The starting design is a 65-residue minibinder that lays two helices against a largely helical surface of a metal-dependent transcriptional regulator from a Candidatus Bathyarchaeota archaeon. Every structure and binding effect described here is computed, not measured.

Target sequence: MLSLNIKLTDREFQYLMHIYNLSIESGRAVYSDELARIMGVKQSSSISVLHRLREKGLIIYEPRAGAFLTKIGRNIAESIIHRHRILEKFLVDYLKMTPKEACVESINIQLNFSEKTIEKLCLLLSKPNVCPCGKHIPHPHSR

Starting design: DELEEERDEVIEYADETMDEIEEIREESGGKLTPAQKAKIGKYFRGAIKSFKKLRKKEAEEEAAQ

The two are predicted to dock like this:
């Protein structure tokens, strides 16, 4: 089981999530300008984050070619998405948040839950395949 | 430092809360009533407030550096 043992900042976490969401079905490159637009920041800020993700081995990135997830980057992104969407489901089901509230709240707290706790929450929720917003929940550690 | 220690404490609280939740699940035979779900939600509200406060402190310290 790949664990989240590479230390990521909150911004790096969110960038990896967006790269995954934008590229997973198409396999296309993801560019710094679209990430900057999504994050509401200057393009130079997004380029800085992409270089850090590249240095951590999570993406292949050249400014003109764009960003692609590495194999390790994809595995970590799926664990991040799993964590994010499990927490969304829990917040809706157990704390009665709306899906929109749960999405925002999950972003704010997801790095503070241990993998042990996320796995137990997943089991408590009966390994859901769809989050409250209608998106797929990957299960990268299922056998 | 103080923020790392506070983070570890909040993580430990959440892990201990999950142990209690597992006891509730075992008592119910794996099927939870609305009252049991409300009890689980109550346990986690405190932890979630602490996680949010901690993240706000961390973001403020990052911006100041």

The binder's first helix presents D15, M18, D19 and E22 to the target's stretch from S114 to L121. Its second sets I40, F44, I48 and F51 along a mostly nonpolar surface that includes target F90, Y94, I109 and F113, while binder K52 and R55 form salt bridges with target E105 and D10. Each candidate is made from the best design so far, the parent, and compared with it. All mutations are in the binder.

The first candidate carries K37Y, I48V and R55I. In the parent, K37 rests on target Y94, I48 on target E105 and I109, and R55 pairs with target D10 and hydrogen-bonds to the N108 backbone. The candidate underperforms in silico, with no reliable pose. Isoleucine cannot supply arginine's charge or hydrogen bonds, which may contribute.

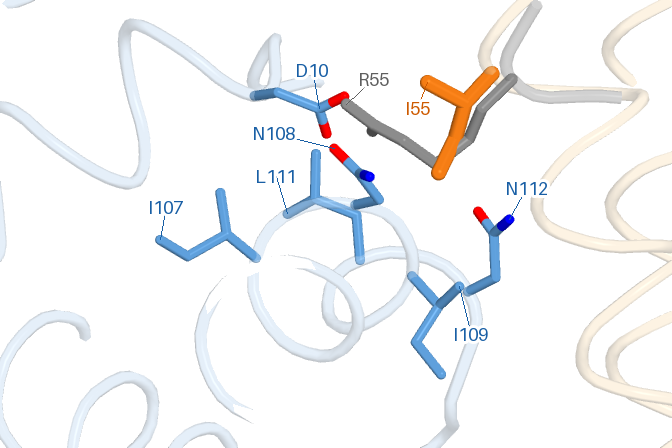
R55I near target D10 and N108, with the old side chain gray, the new one orange and target residues blue. In every panel, a dashed line is a polar contact in that particular model; the text goes by what most predictions agree on, which may be fewer bonds.

M18I and I21W alter a methionine lying across target T117, K120 and L121 and an isoleucine that grazes target L124. The modelled interface deteriorates, and the binder's placement becomes uncertain. A branched residue may follow this surface less well than flexible methionine, or tryptophan may crowd it.

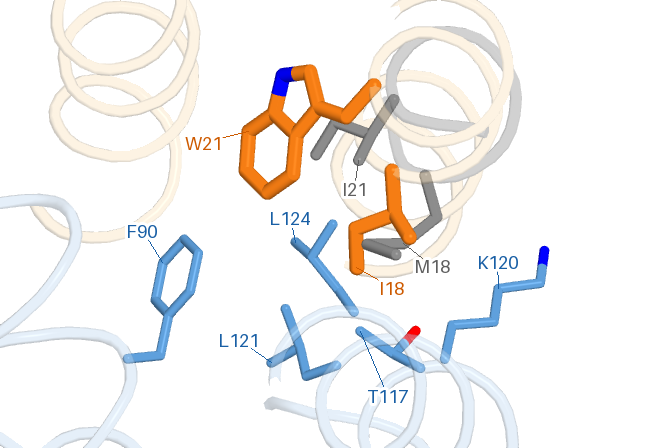
M18I and I21W near target T117, K120, L121 and L124.

I11Q, L32K and F51L replace residues that touch target N112, Y94, and N112 with F113, respectively. This candidate comes out behind in the prediction. No dependable pose emerges, though making two nonpolar contact residues polar is a plausible cost.

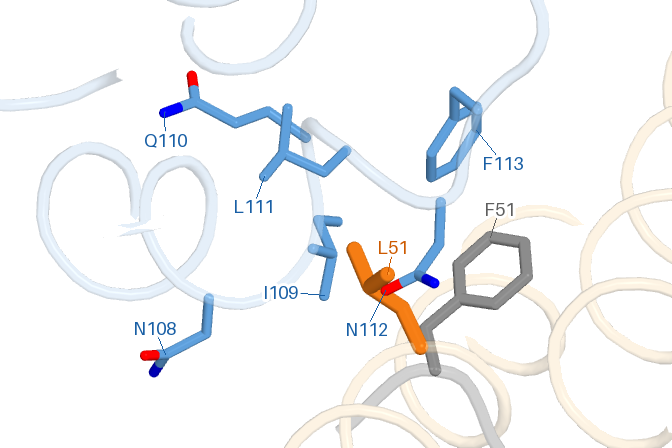
F51L, laid onto the parent's pose, near target N112 and F113.

R25E reverses a charge at the fringe of target L124, and I48Q changes the residue covering target E105 and I109. Together they are predicted to destabilize the complex, leaving the pose unresolved. Glutamine's polar amide is probably a poor partner for the target's isoleucine.

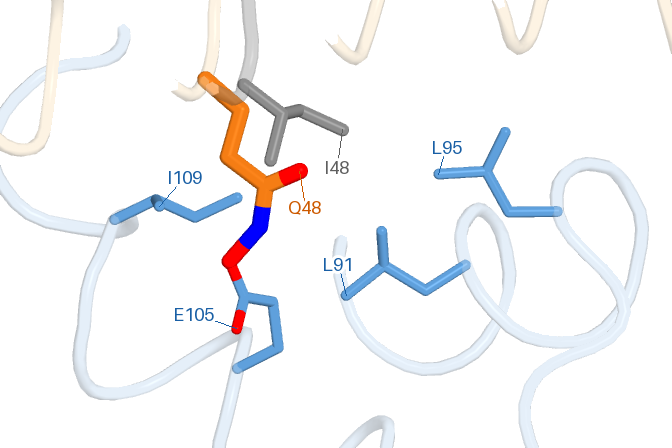
I48Q near target E105 and I109.

Y13F and E58K affect residues without steady target contacts, and the accompanying G41A affects a glycine just within reach of target Y94 and L95. The candidate outperforms the parent in silico and replaces it. The mutated positions make no new contacts, but binder F44 now also reaches target L121. Alanine favors a helix more than glycine does and may steady this segment.

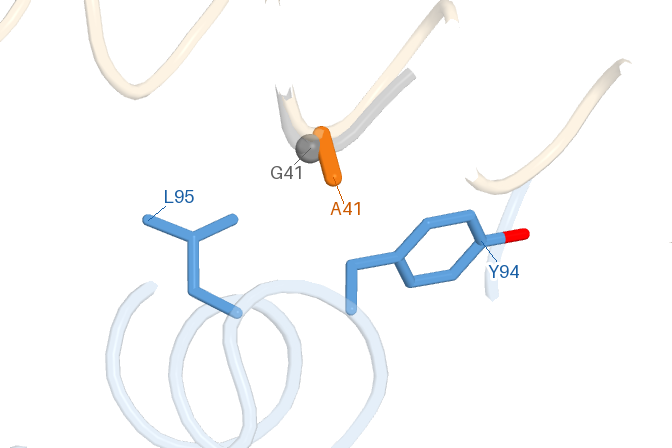
G41A near target Y94 and L95.

A14G removes a methyl group that brushes target T117, while K53A shortens a lysine with no lasting target contact. The modelled interface improves, and both are carried forward. Binder R7, L32 and A47 gain contacts with target N112, L124 and F113, respectively, as binder I40 loses target Y94. Neither mutated residue gains a partner, so the benefit seems indirect.

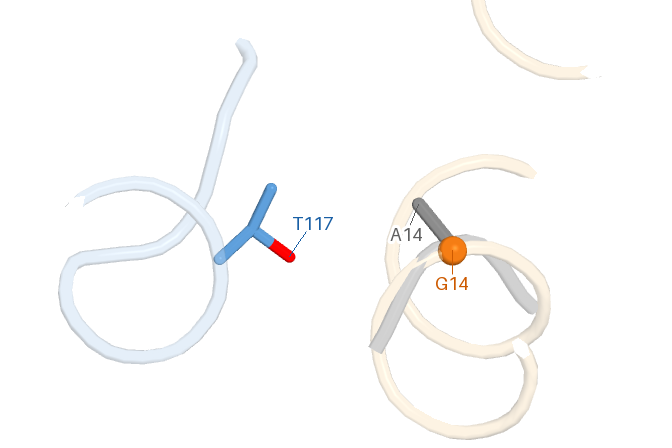
A14G near target T117.

The next candidate combines D15N, K37N and Y43L. D15 hydrogen-bonds to target S114 and T117 and touches K116, while K37 lies on target Y94 and Y43 on target F113. It falls far behind in the prediction and has no trustworthy pose. Asparagine keeps aspartate's shape but not its charge, and may accept hydrogen bonds from the target's hydroxyls less strongly.

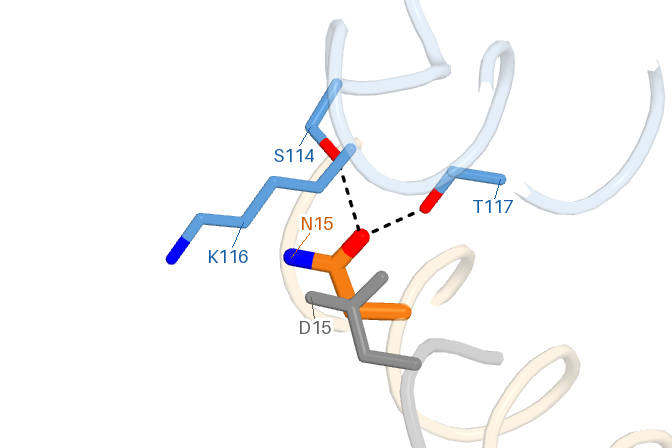
D15N near target S114, K116 and T117.

D15Y changes the same hydrogen-bonding aspartate, alongside R25L at the margin of target L123 and L124, and I40E against target F90. The modelled interface deteriorates sharply, with no settled placement. Tyrosine is bulky for a compact polar site, and glutamate would press a charge against an aromatic ring. Either could be costly.

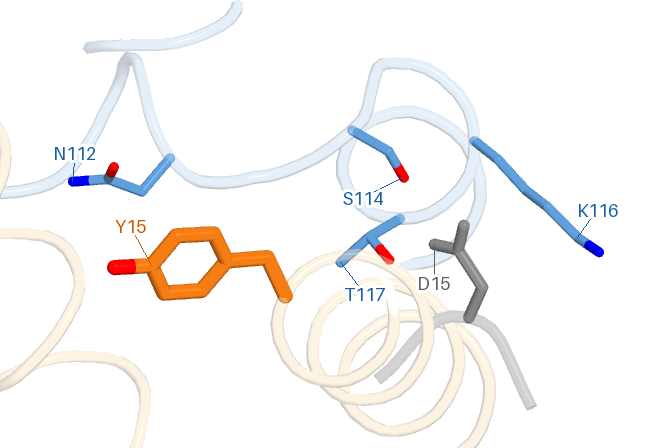
D15Y, laid onto the parent's pose, near target S114 and T117.

K37L and I48R revisit the lysine on target Y94 and the isoleucine on target E105 and I109. The pair underperforms badly in silico, and the pose is undefined. Although arginine could in principle pair with the target's glutamate, this position probably needs isoleucine's nonpolar shape more.

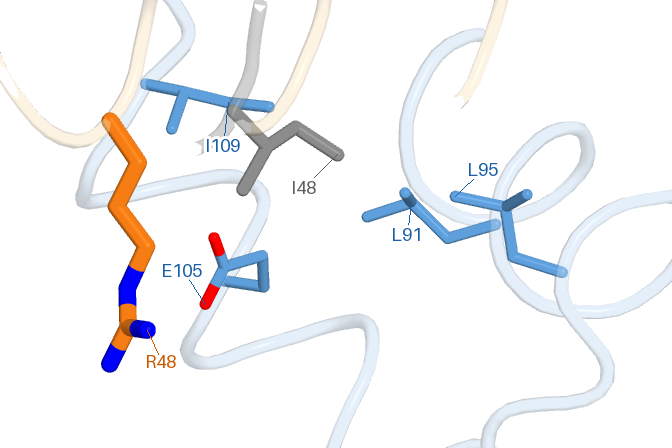
I48R near target E105 and I109.

E9G, E22M and L54Y arrive together. E22 by now only skims target K120, and the other two have no steady partner. The candidate comes out ahead in the prediction and becomes the parent. M22 packs against target K120 and L123, Y54 brushes target N112, and binder R25 hydrogen-bonds to the target's L123 backbone, though binder R55 loses its bond to the target's N108 backbone. Methionine plausibly suits the hydrocarbon stem of the lysine and the neighboring leucine.

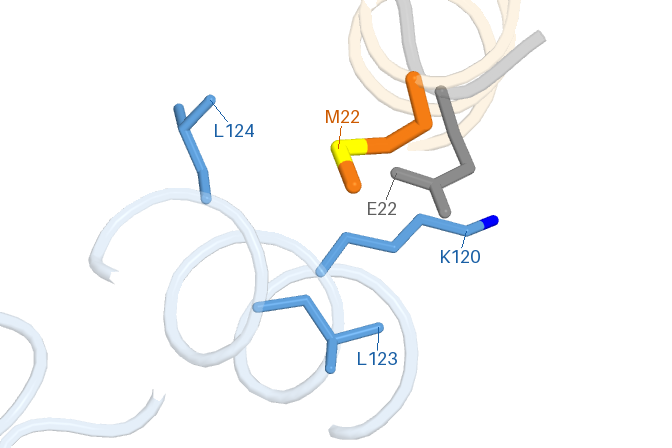
E22M near target K120 and L123.

D19N, M22E and K52R change an aspartate paired with target K116 and K120, the methionine on target K120 and L123, and a lysine touching target E105 and N108. They are predicted to destabilize the complex severely. The pose shifts, and N19 and E22 hold no steady contacts, while R52 keeps the salt bridge to target E105. Losing both grips on target K120 is the likeliest cause.

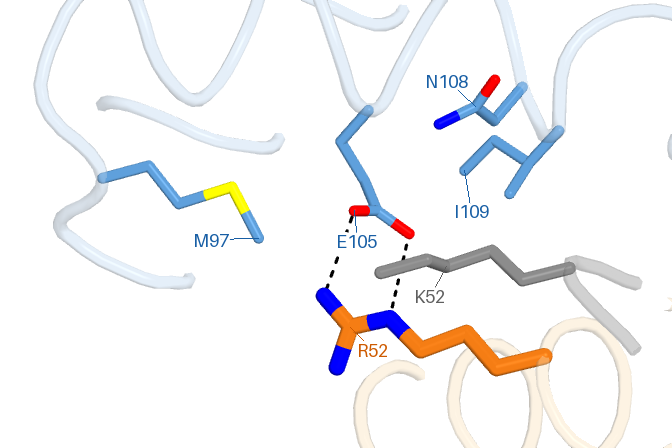
K52R near target E105 and N108.

A41E and F51P replace the alanine bordering target Y94 and L95 and the ring covering target I109, N112 and F113. The candidate trails far behind in the prediction, without a credible pose. Proline tends to break a helix, and glutamate brings charge to a nonpolar edge, so both are suspect.

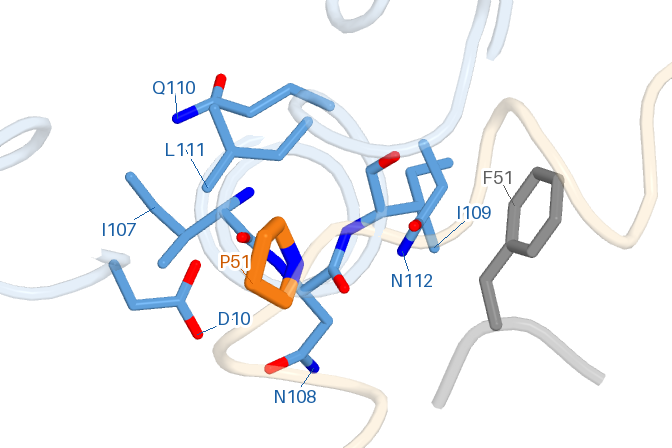
F51P, laid onto the parent's pose, near target I109 and N112.

I11H, I48V and F51Y modify residues that contact target N112, I109, and I109 with N112 and F113, respectively. The modelled interface deteriorates greatly. H11 and V48 still touch the target, but Y51 misses target F113, as does binder A47, and binder R7 and R55 lose hydrogen bonds. Tyrosine's hydroxyl may fit poorly here, although the contacts do not fully explain so large a drop.

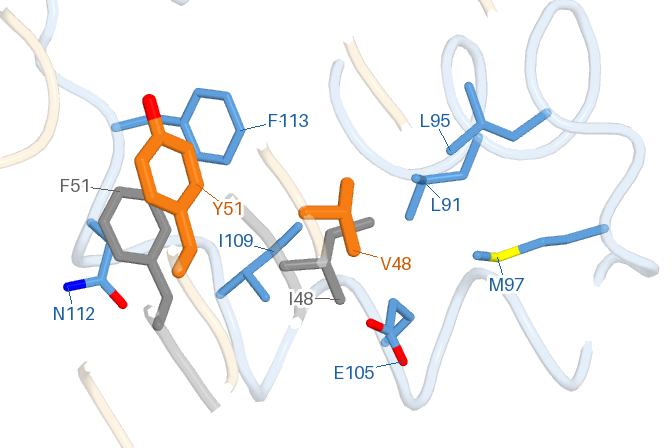
F51Y and I48V near target E105, I109, N112 and F113.

D15R, M22E and A41W act on the hydrogen bonds to target S114 and T117, the packing on target K120 and L123, and the light contact with target Y94 and L95. This candidate underperforms by a wide margin in silico, and no reliable pose remains. Arginine cannot take over aspartate's role as an acceptor, and tryptophan may be too large for alanine's place.

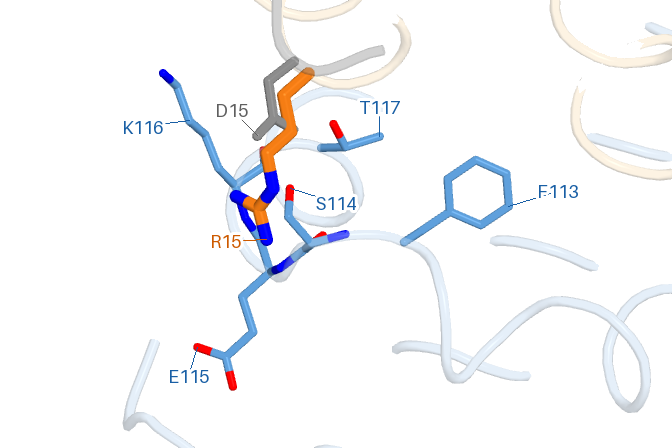
D15R, laid onto the parent's pose, near target S114, K116 and T117.

L32P changes a loop residue on target L124, and F51V shrinks the side chain on target I109, N112 and F113. The pair is predicted to stabilize the complex and is retained. The pose shifts: P32 meets target Y94, V51 keeps the ring's partners, and the backbones of binder G9 and I11 hydrogen-bond to target N112, which binder R7 releases. Valine may let the binder settle differently, or proline may stiffen the loop. The earlier F51L came with other mutations, so it does not rule out a smaller side chain.

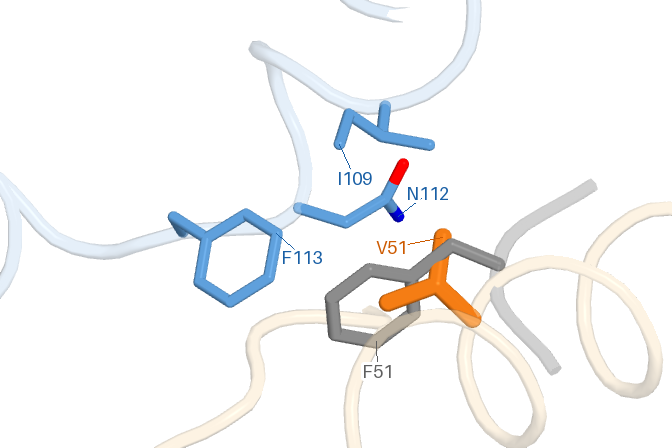
F51V near target I109, N112 and F113.

E2Y alters a residue with no steady target contact, and F44L a ring that spans target F90, F113, T117 and L121. The candidate comes out behind in the prediction. L44 keeps only target F90 and L121, and binder V51 and P32 lose target F113 and Y94, despite new contacts near the binder's N-terminus. Leucine seems too small to span this patch.

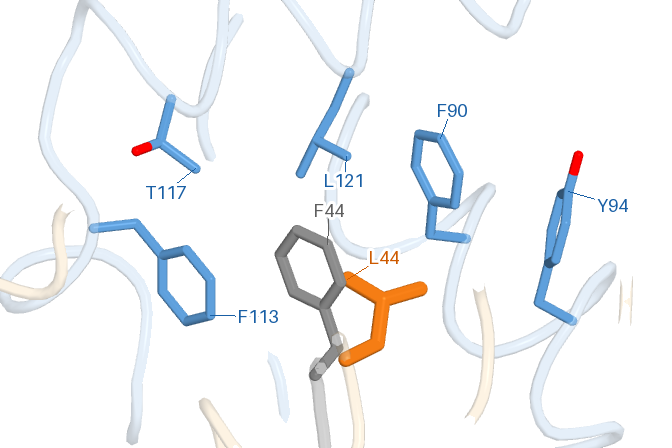
F44L near target F90, F113, T117 and L121.

E27A, T33S and K39R all involve residues that make no regular contact with the target. The prediction is essentially unchanged, and the parent stays. The new side chains also remain free, which probably explains the tie, while binder F13 gains target T117 and binder P32 loses target Y94.

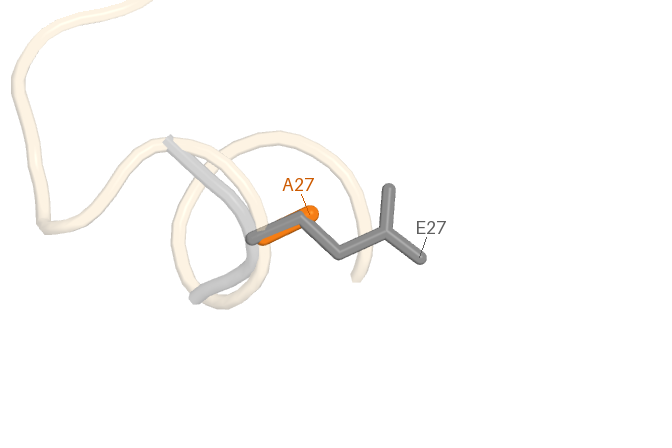
E27A, with no target residue close enough to draw.

E26D and E27A, both clear of the target, accompany R45M, where arginine lies against target L95. The modelled interface deteriorates markedly. M45 retains that contact, but binder M22, R25 and I40 lose their packing on target K120, L123 and F90, while other contacts form. E27A was tolerated before, which casts suspicion on the other two, though their own contacts do not explain the result.

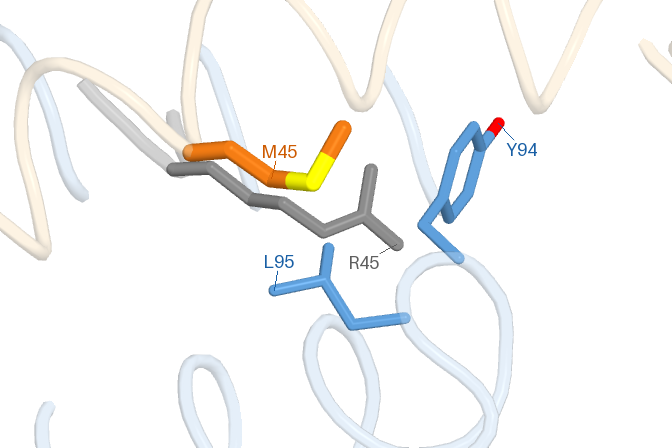
R45M near target Y94 and L95.

D1S, K39R and Y43L change residues that have no steady target contact in this parent. The candidate outperforms it in silico and is adopted. The new residues stay off the target, but the backbone hydrogen bonds to target N112 move from binder G9 and I11 to I11 and F13, and binder E12 meets target S114. The gain appears indirect and cannot be assigned to one mutation.

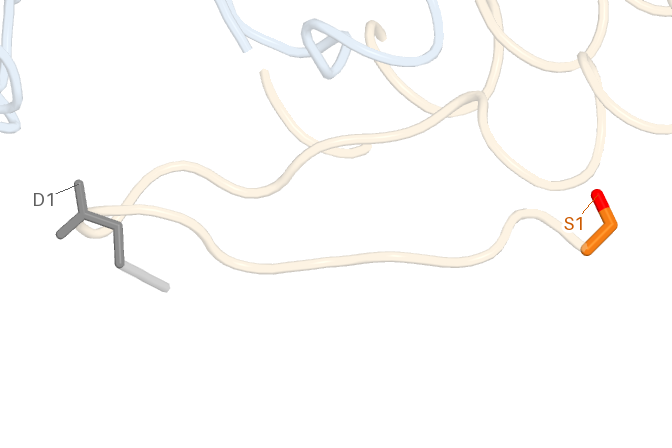
D1S, with the parent laid onto the new pose and no target residue close enough to draw.

This candidate is the best overall, far ahead of the start in the prediction and with a confidently modelled interface. It carries D1S, E9G, Y13F, A14G, E22M, L32P, K39R, G41A, Y43L, F51V, K53A, L54Y and E58K.

Final design: SELEEERDGVIEFGDETMDEIMEIREESGGKPTPAQKARIAKLFRGAIKSVKAYRKKKAEEEAAQ

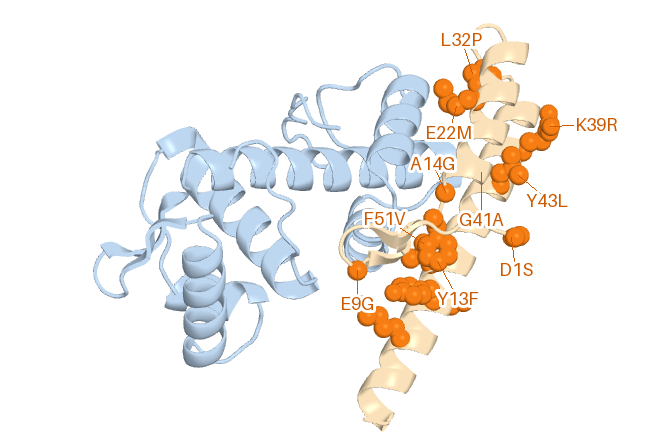
The final complex, with the target pale blue, the binder pale orange and side chains that differ from the start as orange spheres.

The predictions favor a binder with a nonpolar core of contacts: phenylalanine at 44 across target L87, F90, F113 and L121, isoleucine at 40 on target F90 and Y94, isoleucine at 48 on target I109, and a hydrophobic residue at 51, where valine suffices. Methionines at binder 18 and 22 suit the target surface around K120, and binder K37 and R45 rest on target Y94 and L95.

Around this core, they favor aspartate at binder 15 for target S114 and T117, aspartate at 19 for target K120, and positive side chains at 52 and 55 for target E105 and D10. The binder's backbone at 11 and 13 supplies hydrogen bonds to target N112.

Because mutations came in groups, the cautions are inferences. The predictions argue against replacing binder D15, putting polar or charged groups at 40 or 48, returning glutamate to 22, shrinking F44, adding bulk or charge at 41, and placing proline or tyrosine at 51.